# Reading the interface of a helical minibinder against a MazG domain

The starting design is a 73-residue minibinder that lays two helices against a mostly helical surface of its target, the putative catalytic core domain of a MazG NTP pyrophosphohydrolase from Bacillales.

Target sequence: MKKEEMLMQVVNQDVLVERWRQNDKWGKQRHEYGYWLAILGEEFGEVCQAIQQGSVASKETDADDLYTELIHVAAVASAIAEQVMEERGGVQCSPCLSKTTINSR

Starting design: MSEGERLRKLALLRRIRRRLKRQIRNSKRNLRAYQALGPEDPGTRSMIIALKIAIGHAKAMLAITIALIAQLE

This is the structural model for those sequences.
């Protein structure tokens, strides 16, 4: 495995670990998409904060803060994607859905 | 929605509202700091633009969050 592929796997593993931490703390989350938008938007704002702090003042935790907030964003996006996949599975039915599946690509 | 679910969602949204207000406050402070450095440096100019956009984004998220709280109160 190349070094670049190893780093990608480490980052993806950290996203998975964060998913487990969030589920352990708050349970399996399912929300209407307006609430998901507020959750994801706030996490993106934390990424913006980490970048701003690293640029304005050199703080020992700024790089670690940026990595952590990026993992949080990815974990929230992963949870939303899981909900989307579940909703697709719940909509599956007879052959008429085949046309819908083609169009949804 | 059960009363328990409603209260948990309110707690979540109120936490998000608090964090968004903090983000706006912090970004405005950082914007002033970059503006004080002067706009002639290209890196400073790009950060000033990004900070104005980030403030706008945080305000939009805050408005959404406030509306969701109002629906549940």
């Amino acid at each position: 495995m190349k070094k670049e592929e190893m780093l990608m796997q480490v980052v993806n593993q950290d996203v998975l670990v964060e998913r487990w931490r969030q589920n352990d703390k708050w349970g399996k989350q399912r929300h209407e998409y307006g609430y998901w938008l507020a959750i994801l938007g706030e996490e993106f704002g934390e990424v913006c904060q980490a970048i701003q702090q690293g640029s304005v003042a050199s703080k020992e935790t700024d790089a670690d803060d940026l990595y952590t907030e990026l993992i949080h964003v990815a974990a929230v996006a992963s949870a939303i994607a899981e909900q989307v996949m579940e909703e697709r599975g719940g909509v599956q039915c007879s052959p008429c859905l085949s046309k819908t599946t083609i169009n949804s690509r | 929605m059960s009363e328990g679910e409603r209260l948990r969602k309110l707690a979540l949204l109120r936490r998000i509202r608090r964090r968004l207000k903090r983000q706006i406050r912090n970004s405005k402070r950082n914007l002033r700091a970059y503006q004080a450095l002067g706009p002639e440096d290209p890196g400073t100019r790009s950060m000033i633009i990004a900070l104005k956009i980030a403030i706008g984004h945080a305000k939009a998220m805050l408005a959404i969050t406030i509306a969701l709280i109002a629906q549940l109160e």

The binder's first helix runs from target H31 and Y35, past E42 and Q49, to V56. Its second helix returns along target Q52, C48, F44 and G41. All structures and binding outcomes here are predictions, with no measurements behind them. Each trial makes one mutation in the parent sequence, the best design so far.

## Trial 1: K9G

Problem: Binder K9, in the first helix, hydrogen-bonds to target H31 and rests against Y35. What does glycine do here?

Solution: Predicted affinity falls, and K9 stays. The model cannot place this variant reliably, so its contacts are unknown. Glycine probably sacrifices packing and loosens the helix.

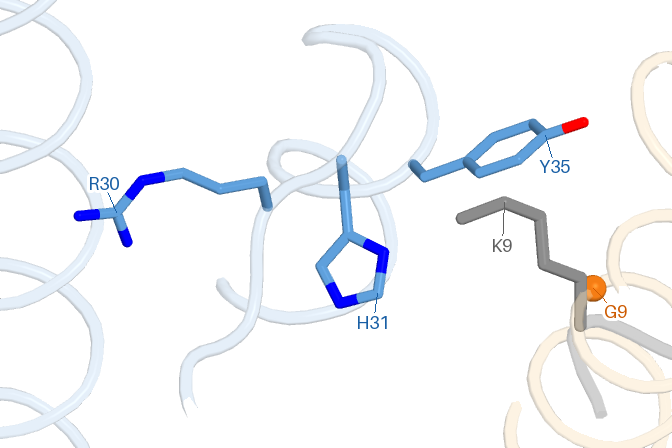
K9G near target R30, H31 and Y35, with the old side chain gray, the new one orange and target residues blue. Only one of the repeated predictions is pictured each time, with dashes for its possible hydrogen bonds; the text follows the consensus of the predictions, so the two can differ.

## Trial 2: L12R

Problem: Binder L12, a turn along, lies against target I39. How does arginine compare?

Solution: The predicted effect is positive, and R12 joins the parent sequence. It still meets I39, adds packing with target W26 and hydrogen-bonds to Q29. Its long stem and polar tip seem to outweigh losses elsewhere, including binder K9's bond to target H31.

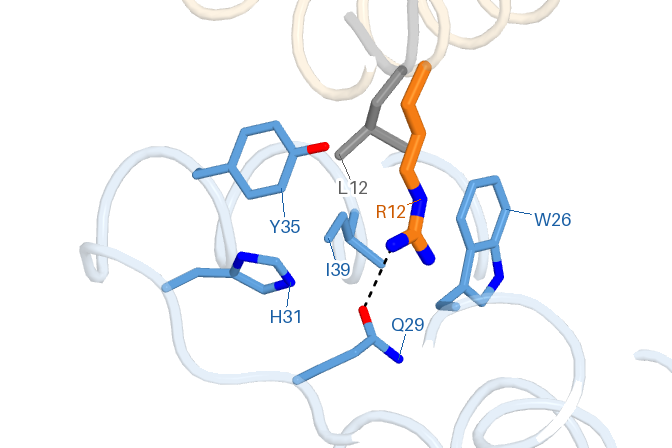
L12R with target W26, Q29 and I39.

## Trial 3: L51I

Problem: Binder L51, in the second helix, contacts target Q52. Does its isomer behave differently?

Solution: Computed binding goes up, and I51 is kept. It also contacts Q52, while binder N30 gains packing there and binder Q23 regains a hydrogen bond to target E42. The helices may settle differently, though the local contact explains little.

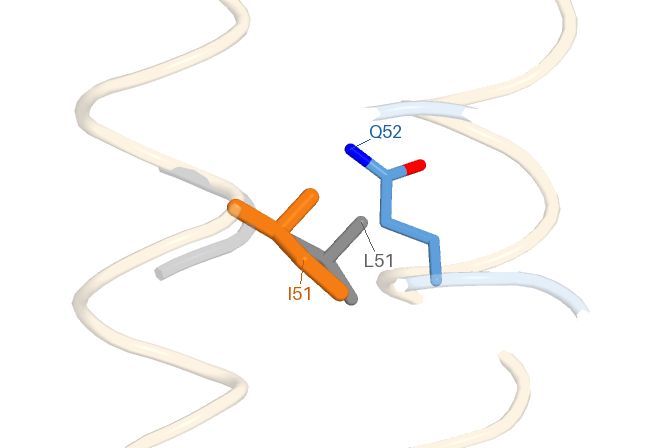
L51I beside target Q52.

## Trial 4: Q23N

Problem: Binder Q23, in the first helix, hydrogen-bonds to target E46, Q49 and both the backbone and side chain of E42, and lies over G45 and Q49. What if it is one carbon shorter?

Solution: The mutation is computed to be unfavorable, so Q23 remains. Asparagine holds E46 and Q49 but loses E42 and G45, probably for lack of reach.

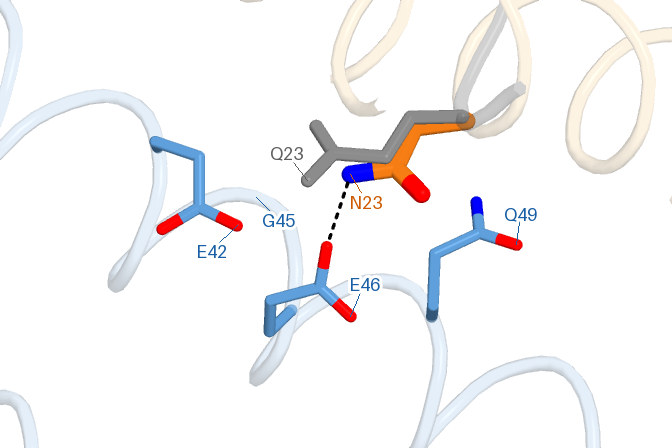
Q23N among target E42, G45, E46 and Q49.

## Trial 5: A33V

Problem: Binder A33, late in the first helix, has no lasting contact with the target. What does valine change?

Solution: Predicted affinity holds about level, and A33 stays. Valine only grazes target V56, apparently too lightly to matter.

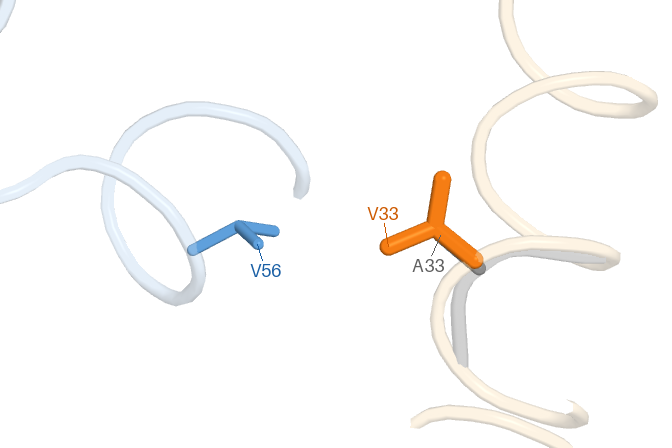
A33V near target V56.

## Trial 6: R19T

Problem: Binder R19, in the first helix, leans on target E42. How does a small, neutral threonine fare?

Solution: The predicted effect is roughly neutral, and R19 is retained. Threonine touches and hydrogen-bonds to E42, and binder I16 gains target A38. However, binder L20 and Q23 each give up a contact with E42, so the changes may cancel.

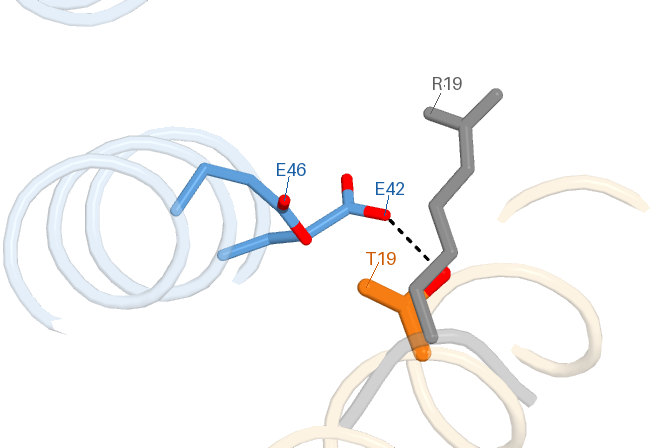
R19T with target E42 and E46.

## Trial 7: Q23V

Problem: Binder Q23 bridges target E42 and E46 through hydrogen bonds. What happens with valine?

Solution: Computed binding goes down, leaving the parent sequence unchanged. Valine sits against target G45 and E46, but its side chain cannot hydrogen-bond, which likely explains the drop. Binder S27 also loses its bond to target Q49.

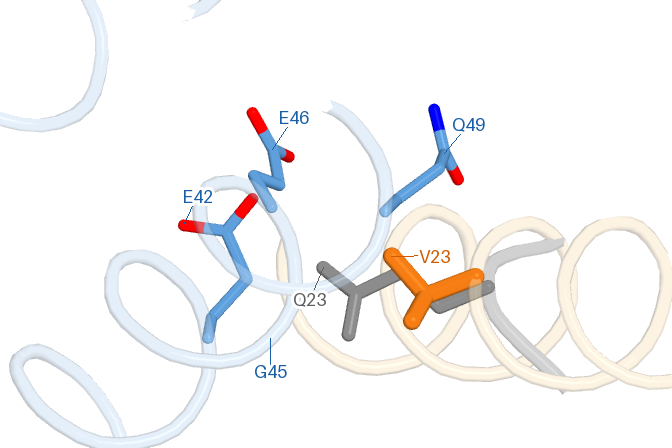
Q23V among target E42, G45, E46 and Q49.

## Trial 8: I64K

Problem: Binder I64, in the second helix, only brushes target G34 and L37. What does lysine do?

Solution: Computed binding hardly moves, and the mutation is set aside. Lysine just skims L37, suggesting that neither side chain contributes much.

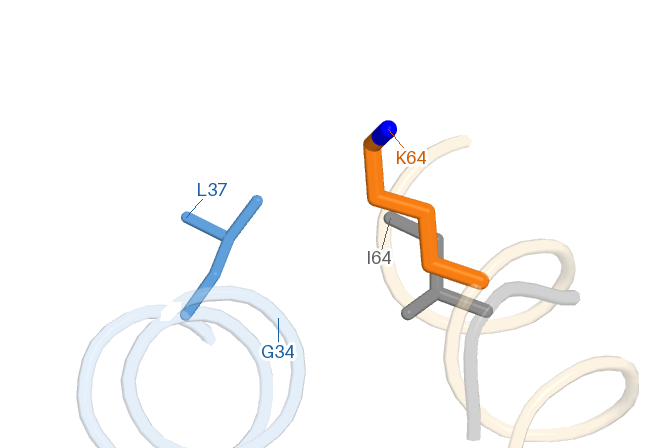
I64K near target G34 and L37.

## Trial 9: I64L

Problem: With binder I64 still at the fringe of target G34 and L37, how does leucine compare?

Solution: Predicted affinity rises, and L64 is carried forward. Leucine nestles against target L37 and A38. Branching farther from the backbone probably puts its bulk within reach of this nonpolar patch.

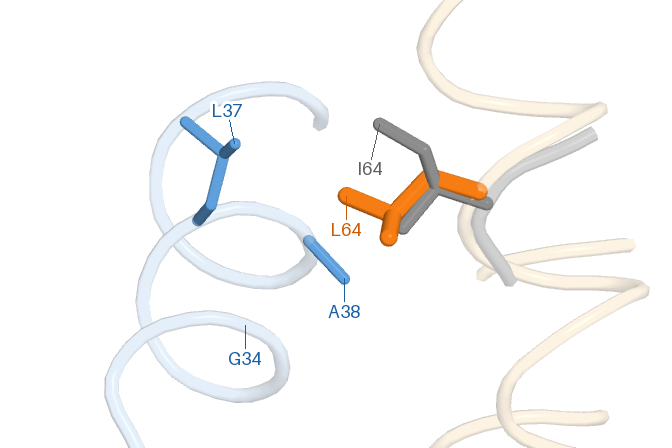
I64L with target G34, L37 and A38.

## Trial 10: I51T

Problem: Binder I51 rests on target Q52. What follows from a smaller, polar threonine?

Solution: Predicted affinity is about unchanged, so I51 stays. Threonine scarcely reaches Q52, but binder M47 now packs there and may compensate. Threonine also shares isoleucine's branching near the backbone, which the original leucine lacks.

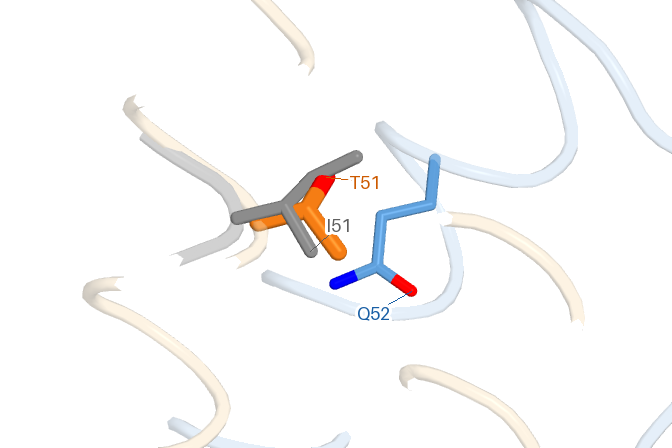
I51T beside target Q52.

## Trial 11: Q23T

Problem: Binder Q23 bonds to target E42 and E46 and covers G45 and Q49. How does threonine's hydroxyl compare with its amide?

Solution: The predicted effect is negative, and Q23 is kept. Threonine retains only the G45 contact. Its hydroxyl is probably too close to the backbone to reach the glutamates.

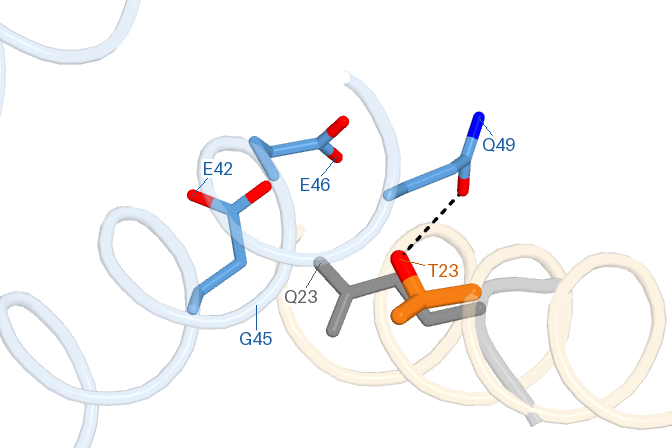
Q23T among target E42, G45, E46 and Q49.

## Trial 12: Q23N

Problem: Binder Q23 still links target E42 and E46. What does asparagine do now that the parent sequence carries L64?

Solution: Again predicted affinity falls, and glutamine stays. Asparagine bonds to E46 and touches target Q49 but misses E42. The distant change at binder position 64 apparently does nothing to offset the shorter reach.

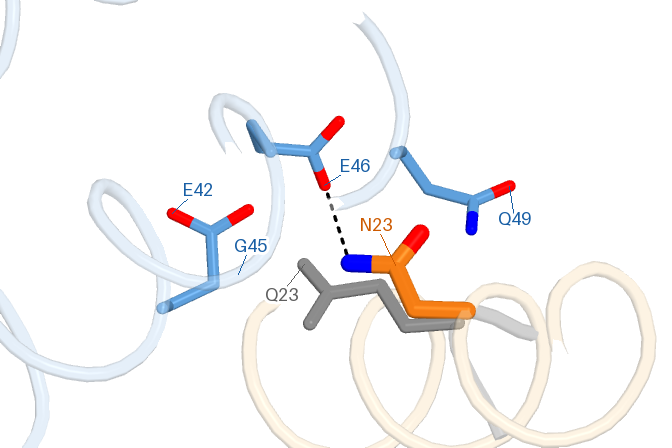
Q23N with target E42, G45, E46 and Q49.

## Trial 13: L68F

Problem: Binder L68, late in the second helix, lightly touches target G34, Y35 and A38. What does an aromatic ring do?

Solution: Phenylalanine is computed to be unfavorable, so L68 remains. The ring packs more fully against G34 and Y35, so the contacts do not explain the result. Its rigid bulk may be awkward to accommodate.

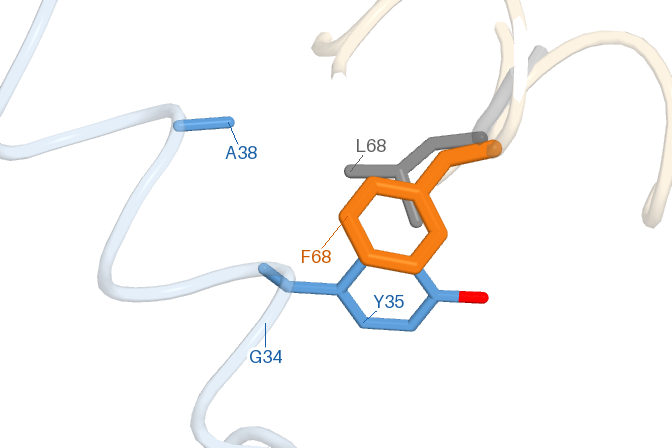
L68F near target G34, Y35 and A38.

## Trial 14: L20K

Problem: Binder L20, in the first helix, lies against target E42. What happens with a positive charge beside that glutamate?

Solution: Computed binding goes down, and L20 stays. Lysine hydrogen-bonds to the backbone of target G41 and forms no salt bridge with E42. Binder Q23, A54 and H57 lose contacts with target E42, C48 and G41, respectively, suggesting that lysine disturbs the seating of both helices.

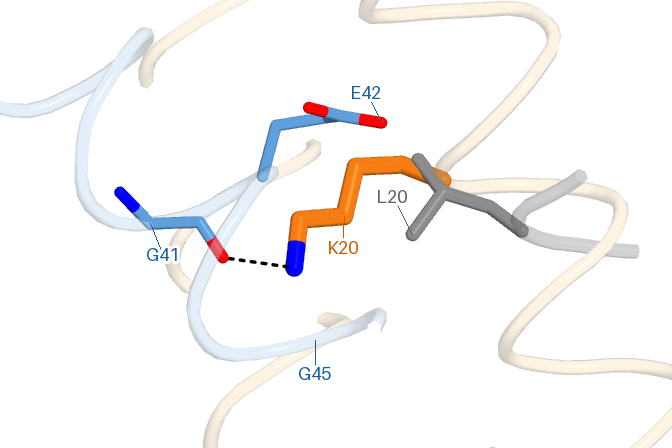
L20K with target G41, E42 and G45.

## Trial 15: K9Y

Problem: Binder K9 now simply rests on target Y35. How does tyrosine fare?

Solution: The mutation is computed to be about neutral, and K9 is retained. Tyrosine contacts target Y35 and H31 and hydrogen-bonds to the latter. Taken with the glycine result, this suggests that a side chain reaching Y35 is enough.

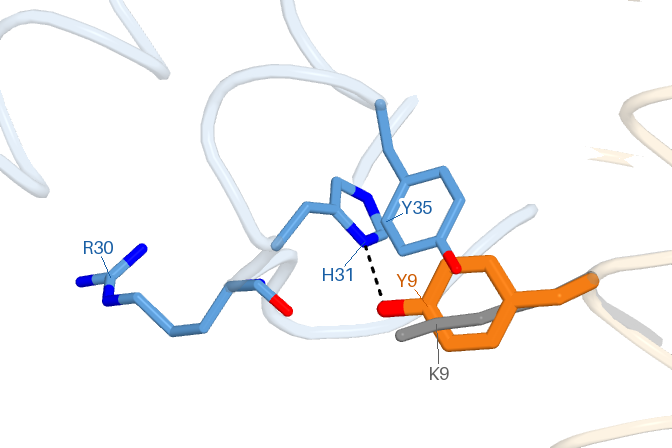
K9Y near target R30, H31 and Y35.

## Trial 16: Q23L

Problem: Binder Q23 combines packing at target G45 and Q49 with hydrogen bonds to E42 and E46. What does a similarly sized leucine do?

Solution: The predicted effect is negative, and the parent sequence stands. Leucine lies against G45, E46 and Q49 but makes none of the hydrogen bonds. Filling the space is apparently insufficient.

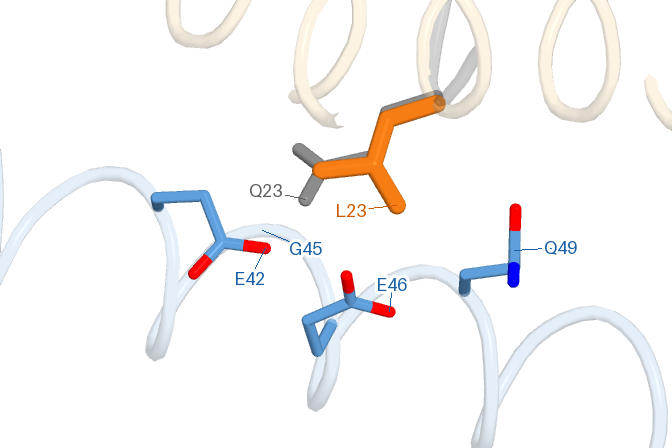
Q23L among target E42, G45, E46 and Q49.

## What this target wants from a binder

The best design of the series carries L12R, L51I and I64L, and its predicted binding is far better than that of the start.

Final design: MSEGERLRKLARLRRIRRRLKRQIRNSKRNLRAYQALGPEDPGTRSMIIAIKIAIGHAKAMLALTIALIAQLE

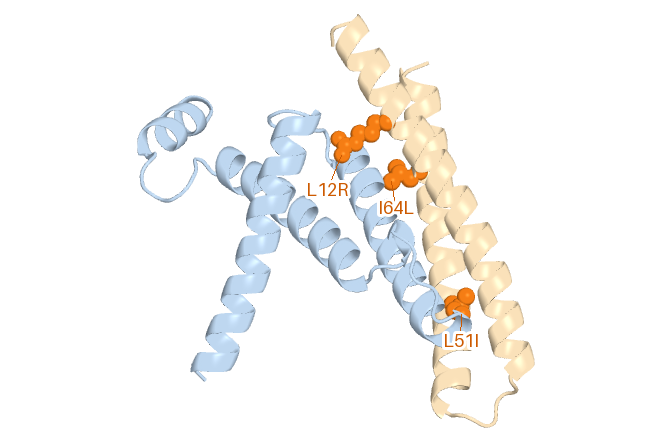
The final complex, with the target pale blue, the binder pale orange and the side chains that differ from the start as orange spheres.

At the center, the predictions favor glutamine at binder position 23, hydrogen-bonding to target E42 and E46. Its bond to the E42 backbone may matter especially: every replacement loses it, whereas the bond to the E42 side chain sometimes disappears without a predicted penalty. Nearby, binder position 20 favors leucine over lysine.

Around this center, the predictions favor arginine at binder position 12, reaching target W26, Q29 and I39, and leucine at 64, against target L37 and A38. Isoleucine or threonine suits binder position 51, and lysine or tyrosine suits position 9. Binder N26, S27, N30 and Y34 add hydrogen bonds, and A54, H57 and M61 add packing, though no trial varies them. Binder positions 19 and 33 tolerate the mutations tried.

The predictions argue against glycine at binder position 9, phenylalanine at 68, and shorter or nonpolar side chains at 23. An added contact alone does not reliably raise computed binding, so judge each side chain also by what its neighbors gain or lose.